# A minibinder on the helices and sheet edge of a YCII-related protein

The binder covers a helical stretch of a YCII-related domain-containing protein from Micrococcales and reaches onto the neighboring strands. A strand and a helix of this 77-residue minibinder lie against that surface, along with the loop joining them.

Target sequence: MKYMLLIHVNQPSWDALTQEDMTRLQQAHHDAITELTASGELIETNVLGVDGSKVVRTRGGAPLVTDGPFTEGKEIAGGYYMLDCEGMTRATAIAARFVEAEFSPIDVRRVGPEDSHEHHE

Starting binder: MEIKVEVEKKGFILKINIERKGNRVKQRVSILKDGKVVKKFLYPFILNLSKVDDPDEFIKKLIDLQIDMFEKLVEAQ

Backbone model:
């Protein structure tokens, strides 16, 4: 089943990271990427751009475009993993390995409908 | 500033490209076989070197990690 791990950035916490923190962060992602590549569970991972991002709404039928990113607090989506893994328990265990989880939440969501469509095509 | 590294093992080629723009570092890593890219690796963050005492040594450690990953994946063949 497919899962998205949405990694958030709390900018003050990110700015406070020491060199040792950045080393631990890099190592955790390196280990996960290596292991998930070898197991075939990694679909993709990438950074989500903050600079130049936009938020779009409509008001009275007209588009309203403002600078982004969208946020409902101090947490901003900064990166993601797309996984093809066994289930939510596996997905959350992977997310728990990342140093970001110590200071910003990682949102773990199944991608696609919950369905019995395990097609054999 | 760019740093490019190539390593060959068992017919695979690792290409590492570290791009530094000021204090920001982007990492691009590819594995090739027979001239064809068989895997690309991107990271869900951009590192900031502003708090790193020795940026050159830090970048060398990043390269060492990528070589370690390459060797592990190739040995699994």
């Amino acid at each position: 089943m497919k899962y998205m791990l949405l990694i958030h950035v709390n900018q003050p916490s990110w700015d406070a990271l020491t060199q040792e923190d950045m080393t631990r962060l890099q190592q955790a992602h390196h280990d996960a990427i290596t292991e998930l590549t070898a197991s075939g569970e990694l679909i993709e991972t990438n950074v989500l751009g903050v600079d130049g991002s936009k938020v779009v709404r409509t008001r009275g039928g007209a588009p309203l475009v403002t600078d982004g990113p969208f946020t409902e607090g101090k947490e901003i989506a900064g990166g993601y993993y797309m996984l093809d893994c066994e289930g939510m328990t596996r997905a959350t265990a992977i997310a728990a390995r990342f140093v970001e989880a110590e200071f910003s939440p990682i949102d773990v969501r199944r991608v696609g409908p919950e369905d019995s469509h395990e097609h054999h095509e | 500033m760019e740093i490019k590294v190539e390593v060959e093992k068992k017919g695979f080629i690792l290409k590492i490209n570290i791009e530094r723009k000021g204090n920001r570092v982007k990492q691009r890593v590819s594995i090739l076989k027979d001239g064809k890219v068989v895997k690309k690796f991107l990271y869900p963050f951009i590192l900031n070197l502003s708090k790193v005492d020795d940026p050159d040594e830090f970048i060398k450690k990043l390269i060492d990690l990528q070589i370690d990953m390459f060797e592990k994946l190739v040995e699994a063949q």

All structures are models, and each gain, loss or tie in binding comes from computation, not measurement. Swaps always name binder residues, and each variant is built on and compared with the running best, initially the starting design.

## The binder's strand, loop and helix

Lys39Gln + Phe41Thr alters the binder's fourth strand, where both residues rest on target Thr37 and the phenylalanine also meets Ile33. The pair is computed to be unfavorable. Gln39 still reaches Thr37, but Thr41 touches only Ile33. A shorter side chain may cover this helix face less well, though neither swap is tested alone.

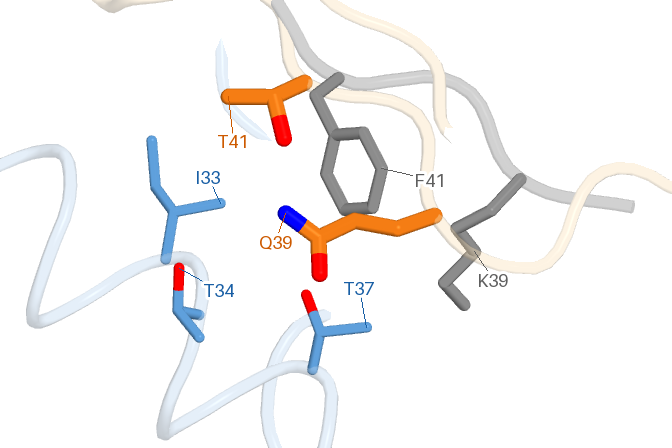
Lys39Gln + Phe41Thr beside target Ile33, Thr34 and Thr37, with old side chains gray, new ones orange and target residues blue. In every panel, a dashed line is a polar contact in that particular model; the text follows the consensus of the predictions, so the two can differ.

In Tyr43Trp + Lys61Tyr, the loop tyrosine lies against target Ile33 and forms a backbone hydrogen bond with Val47, while the helix lysine has no lasting partner. This variant is predicted to stabilize the complex and becomes the running best. Trp43 keeps Ile33 and both packs against and hydrogen-bonds to target His29; Tyr61 settles on target Thr23. Either ring could help by burying more surface.

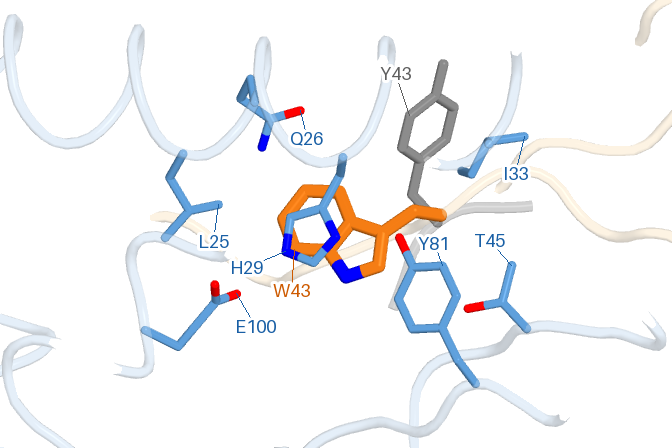
Tyr43Trp with target Leu25, Gln26, His29 and Ile33.

Phe45Gln + Lys51Glu + Leu73Gln replaces a ring touching target Leu25 and Val47, a lysine bonded to the Ala16 backbone, and a leucine on Thr34 and Thr37. The result is computed to be unfavorable. Gln45 loses Leu25, Glu51 only skims target residues 17–19, and Gln73 meets Ile33 and hydrogen-bonds to Thr37. That bond may not repay the lost nonpolar packing.

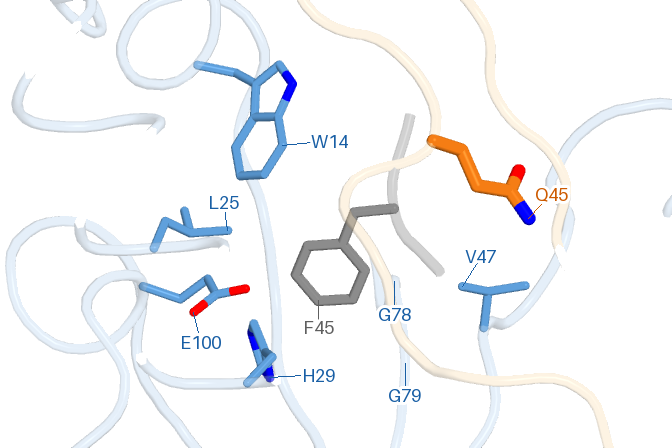
Phe45Gln with target Trp14, Leu25, His29 and Val47.

Asn48His + Phe58Ser + Met69Leu involves an asparagine grazing target Asp15 and Met22, a ring on Gln19 and Met22, and a methionine on His30 and Ile33. It is predicted to destabilize the complex greatly. Leu69 keeps the same partners, His48 merely brushes Trp14, and Ser58 is left with a hydrogen bond to Gln19. Losing the ring is a plausible cost, but position 48 may contribute too.

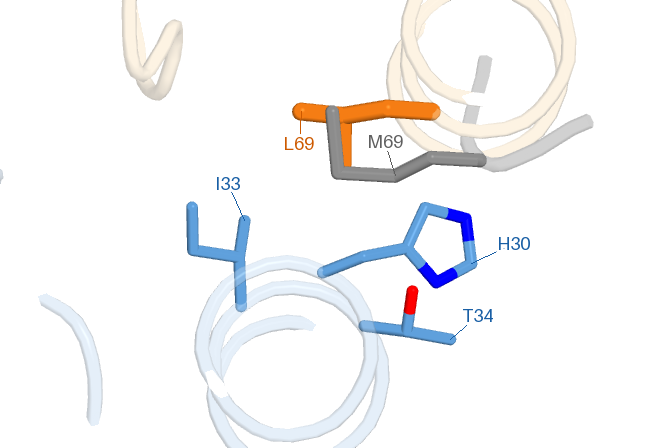
Met69Leu with target His30, Ile33 and Thr34.

## The loop near target Asp15 and Ala16

Lys51Leu removes the side chain at a position that hydrogen-bonds to the target's Ala16 backbone. Predicted binding is about the same, and the running best stays. Leu51 leans on Ala16 instead, suggesting that the bond is replaceable.

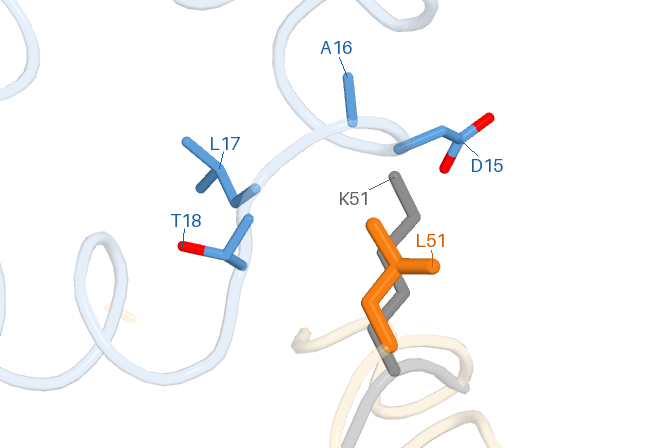
Lys51Leu with target Asp15, Ala16, Leu17 and Thr18.

Lys51Arg changes the same partner of Ala16 while keeping its charge. The swap is computed to be neutral and is not kept. Arg51 touches target Ala16 and bonds to the backbone of both Ala16 and Leu17. Such bonds probably gain little where water can supply them equally well.

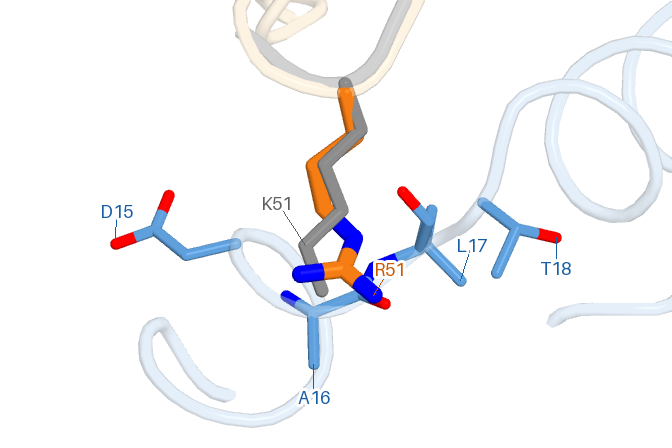
Lys51Arg with target Asp15, Ala16, Leu17 and Thr18.

Asn48Tyr puts a ring where the asparagine lightly touches target Asp15 and Met22. The model predicts that it destabilizes the complex. Tyr48 hydrogen-bonds to target Gln11 and lies against Trp14, so the new contacts do not explain the loss.

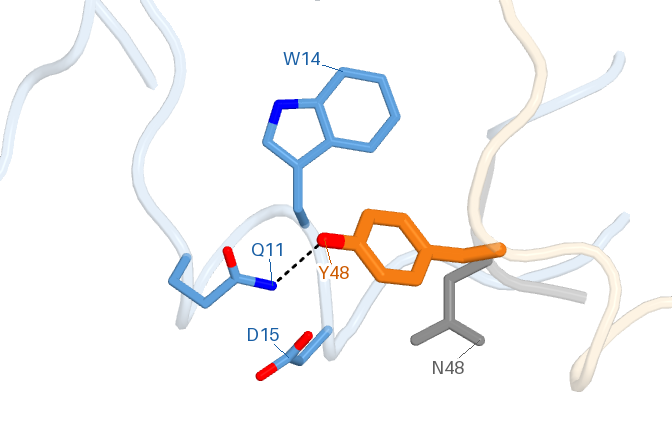
Asn48Tyr with target Gln11, Trp14 and Asp15.

## Around the target's long helix and the adjoining loop

Lys40Arg + Phe45Glu + Leu65Ala changes a lysine with no regular partner, the ring on target Leu25 and Val47, and a leucine spanning Gln26, Gln27 and His30. Computed binding is essentially unchanged, so the running best stands. Arg40 grazes target Thr45, Glu45 retains Val47, and Ala65 scarcely reaches the helix. Binder Gln66 gains a hydrogen bond to target His30 as binder Asp68 loses its own, which may offset some lost packing.

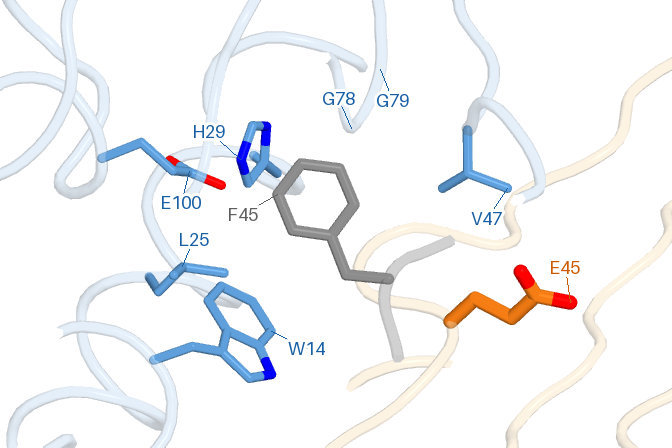
Phe45Glu with target Trp14, Leu25, His29 and Val47.

Asp68Tyr replaces the binder's hydrogen-bond partner for target His30. It is computed to be strongly unfavorable. The model gives no reliable placement, so new contacts cannot be described. Since the previous variant loses this bond without net cost, the ring's bulk may be the greater problem.

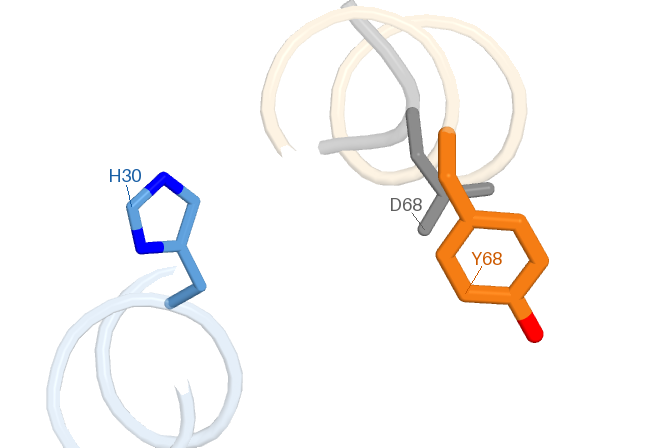
Asp68Tyr beside target His30.

Asn48Arg lengthens the residue that brushes target Asp15 and Met22 and makes it positive. The prediction is that this destabilizes the complex. Arg48 does form a salt bridge with Asp15, but the pairing may not repay the cost of ordering a long side chain.

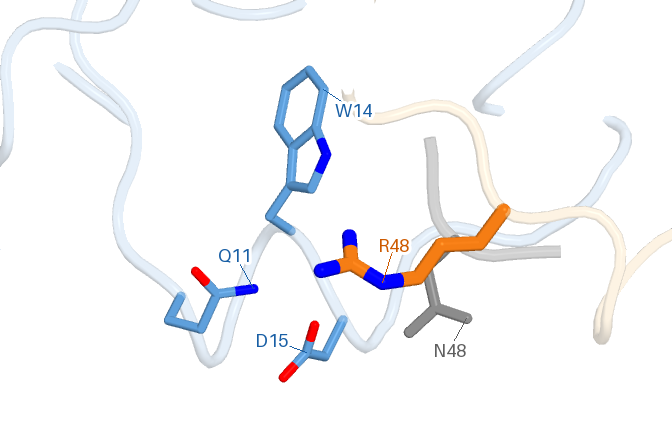
Asn48Arg with target Gln11, Trp14 and Asp15.

Leu47Ile reshapes a loop residue resting on target Met22. Predicted stability holds level, and the swap is not adopted. Ile47 only skims Met22 and Gln26, so close packing here seems to matter little.

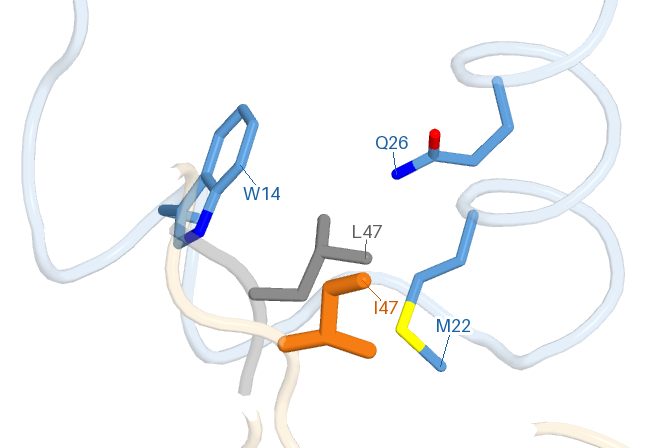
Leu47Ile with target Trp14, Met22 and Gln26.

Lys40Arg + Phe58Tyr + Asp68Phe alters the unengaged lysine, the ring on target Gln19 and Met22, and the aspartate bonded to His30. Together they are computed to be unfavorable. Arg40 grazes target Thr45 and Asn46, Tyr58 trades Met22 for hydrogen bonding to Thr23, and Phe68 finds no stable partner. Given Asp68Tyr, the ring at 68 is a reasonable suspect.

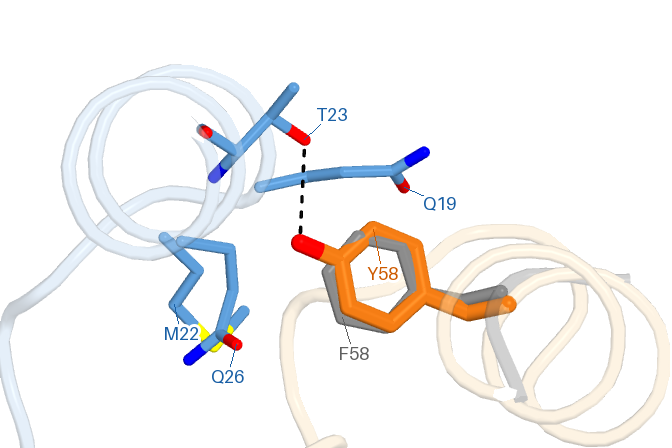
Phe58Tyr with target Gln19, Met22, Thr23 and Gln26.

With Phe45His + Asp53Leu + Met69Tyr, the outgoing residues touch target Leu25 and Val47, bond through the backbone to Gln19, and rest on His30 and Ile33, respectively. The combination is predicted to destabilize the complex. His45 shifts to Trp14, and Leu53 keeps the backbone bond. Tyr69 covers Ile33 and Thr34 and bonds to Thr37, possibly displacing binder Leu73, which loses that threonine.

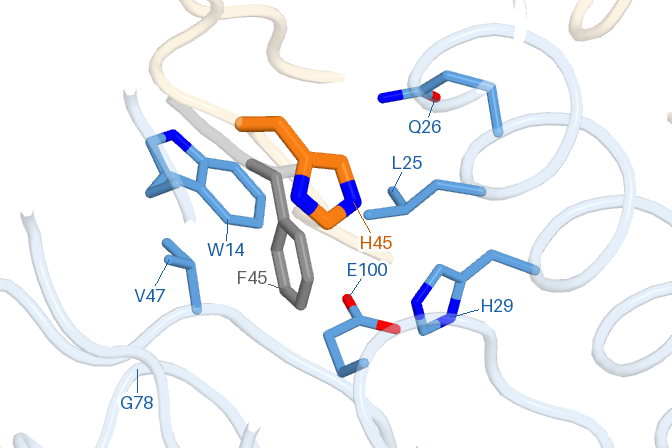
Phe45His with target Trp14, Leu25, Gln26 and His29.

Asn48Lys + Lys72Ser changes the asparagine near target Asp15 and Met22 and shortens a lysine lying on Thr34. This pair is computed to be unfavorable. Lys48 makes a salt bridge with Asp15, while Ser72 hardly reaches Thr34. As with arginine, the charge pair seems insufficient, though the serine may share the cost.

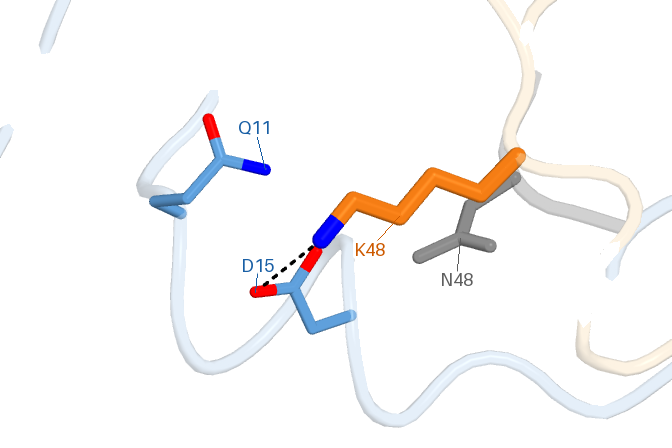
Asn48Lys with target Gln11 and Asp15.

## The loop and the strands

Lys9Tyr + Ile46Val + Val52Ala changes a first-strand residue with no steady target contact, an isoleucine whose backbone bonds to target Trp14, and a valine on Gln19. The set is predicted to stabilize the complex and is carried forward. Tyr9 remains unengaged, Val46 lightly touches Trp14, and Ala52 keeps Gln19. Binder Leu49, Asp54 and Phe58 gain contacts with target Met22, Gln19 and Thr23, respectively. Smaller side chains may let the loop settle, but no swap is isolated.

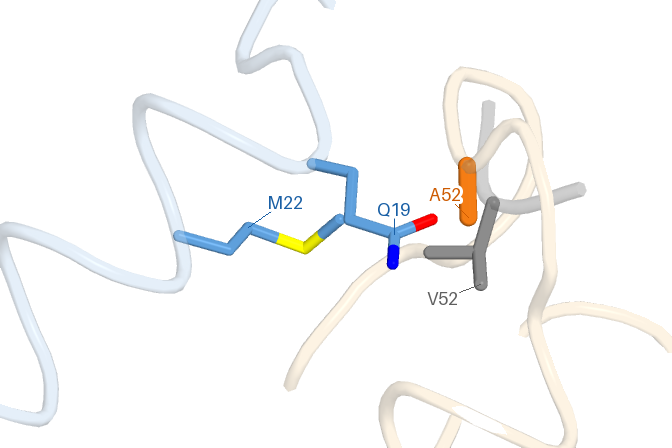
Val52Ala with target Gln19 and Met22.

In the new running best, Lys39Arg + Phe41His + Leu73Asn replaces a lysine without a steady partner, a ring grazing target Ile33 and Thr45, and a leucine on Ile33 and Thr37. It is computed to be highly unfavorable. Arg39 finds no partner, and both His41 and Asn73 lose Ile33. Polar side chains probably suit this nonpolar spot poorly.

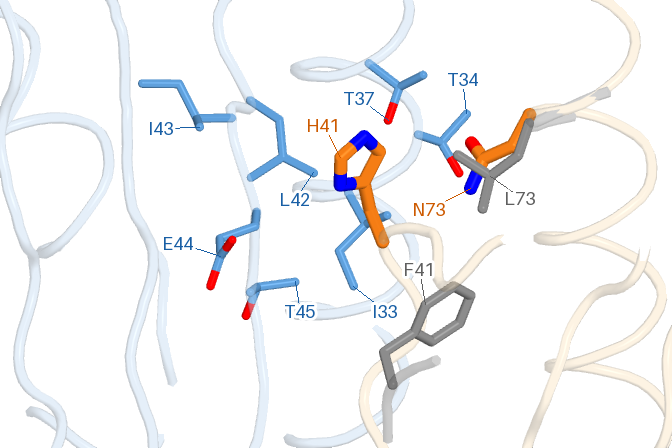
Phe41His and Leu73Asn with target Ile33, Thr37, Leu42 and Thr45, the old binder overlaid on the new pose.

Asn48Phe replaces an asparagine that now hydrogen-bonds to target Asp15. The swap is predicted to destabilize the complex severely. Phe48 has no lasting target contact, and binder Leu49 and Ala52 lose target Met22 and Gln19. Every larger residue tried here appears in a losing variant, suggesting that this loop position needs a compact side chain.

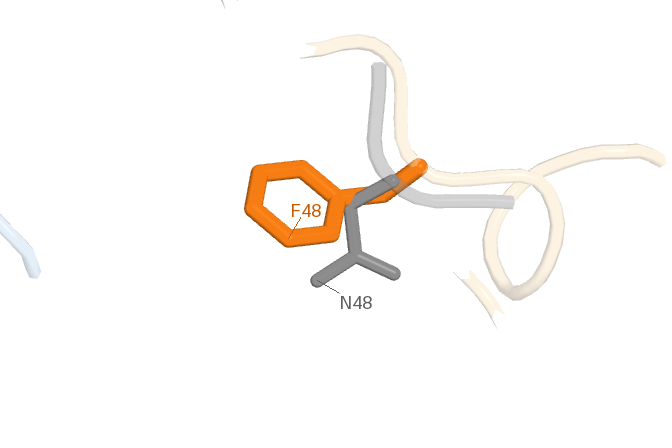
Asn48Phe, the old binder overlaid on the new pose, with no target residue near enough to draw.

Leu42Val alters a binder strand residue that just reaches target Val47. It is computed to be favorable and joins the running best. Val42 forms a backbone hydrogen bond with target Thr45 and packs against Asn46, while binder Lys39 and Phe41 regain target Thr37 and Ile33. Valine's preference for strands may help align the binder with the sheet edge.

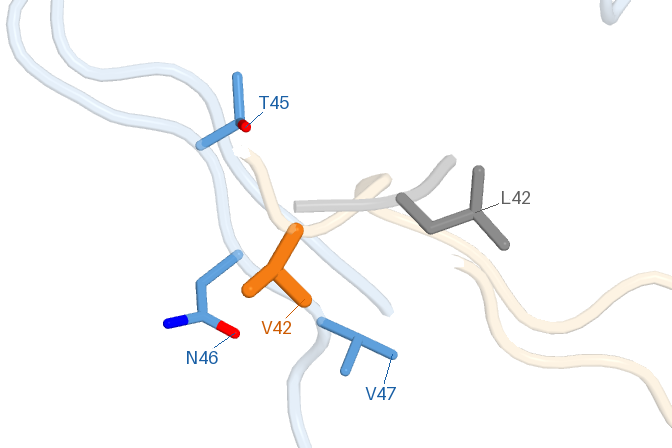
Leu42Val with target Thr45, Asn46 and Val47.

Phe45Met exchanges the ring now nestled among target Trp14, Leu25, Gln26 and His29 for a flexible chain. The change is predicted to destabilize the complex. Met45 keeps those partners, but binder Asn48 and Leu49 lose target Asp15 and Met22. The ring may help position the loop, although the neutral variant containing Glu45 shows it is not always required.

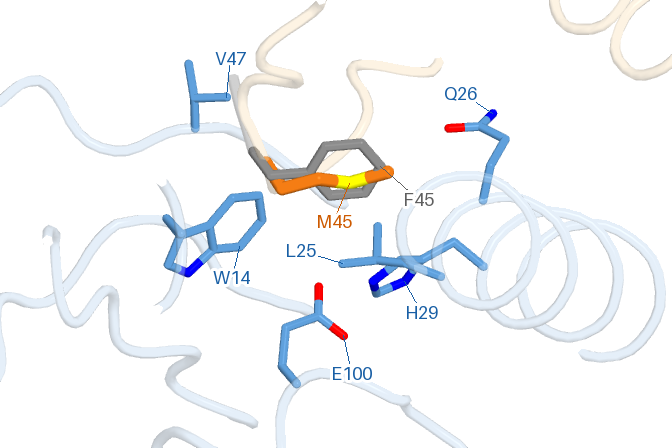
Phe45Met with target Trp14, Leu25, Gln26 and His29.

## The interface as a whole

The overall best carries Lys9Tyr + Leu42Val + Tyr43Trp + Ile46Val + Val52Ala + Lys61Tyr. It is computed to be far more favorable than the start, with a confidently modelled interface.

Final binder: MEIKVEVEYKGFILKINIERKGNRVKQRVSILKDGKVVKKFVWPFVLNLSKADDPDEFIKYLIDLQIDMFEKLVEAQ

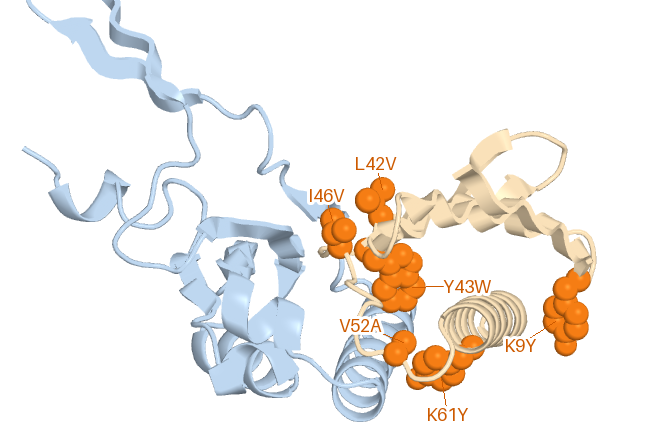
The final complex, with the target pale blue, the binder pale orange and side chains that differ from the start as orange spheres.

The predictions favor aromatic and nonpolar cover along the target's long helix. Binder Phe41, Trp43 and Leu73 cover the stretch from His30 to Thr37, while Phe58 and Tyr61 cover Gln19 to Gln27, though these positions are tested only in combinations. In the loop, Phe45 sits by target Trp14, Leu25 and His29, and Pro44, never varied, meets the target's sheet. Single swaps support valine at 42 beside the sheet edge, phenylalanine over methionine at 45, and a small, polar asparagine at 48 near target Asp15. Binder position 47 tolerates isoleucine, and 51 tolerates leucine or arginine.

The predictions argue against rings at 68, bulky or long cationic residues at 48, and polar replacements at 41 and 73. An added hydrogen bond or salt bridge is not, by itself, enough to improve predicted binding to this surface.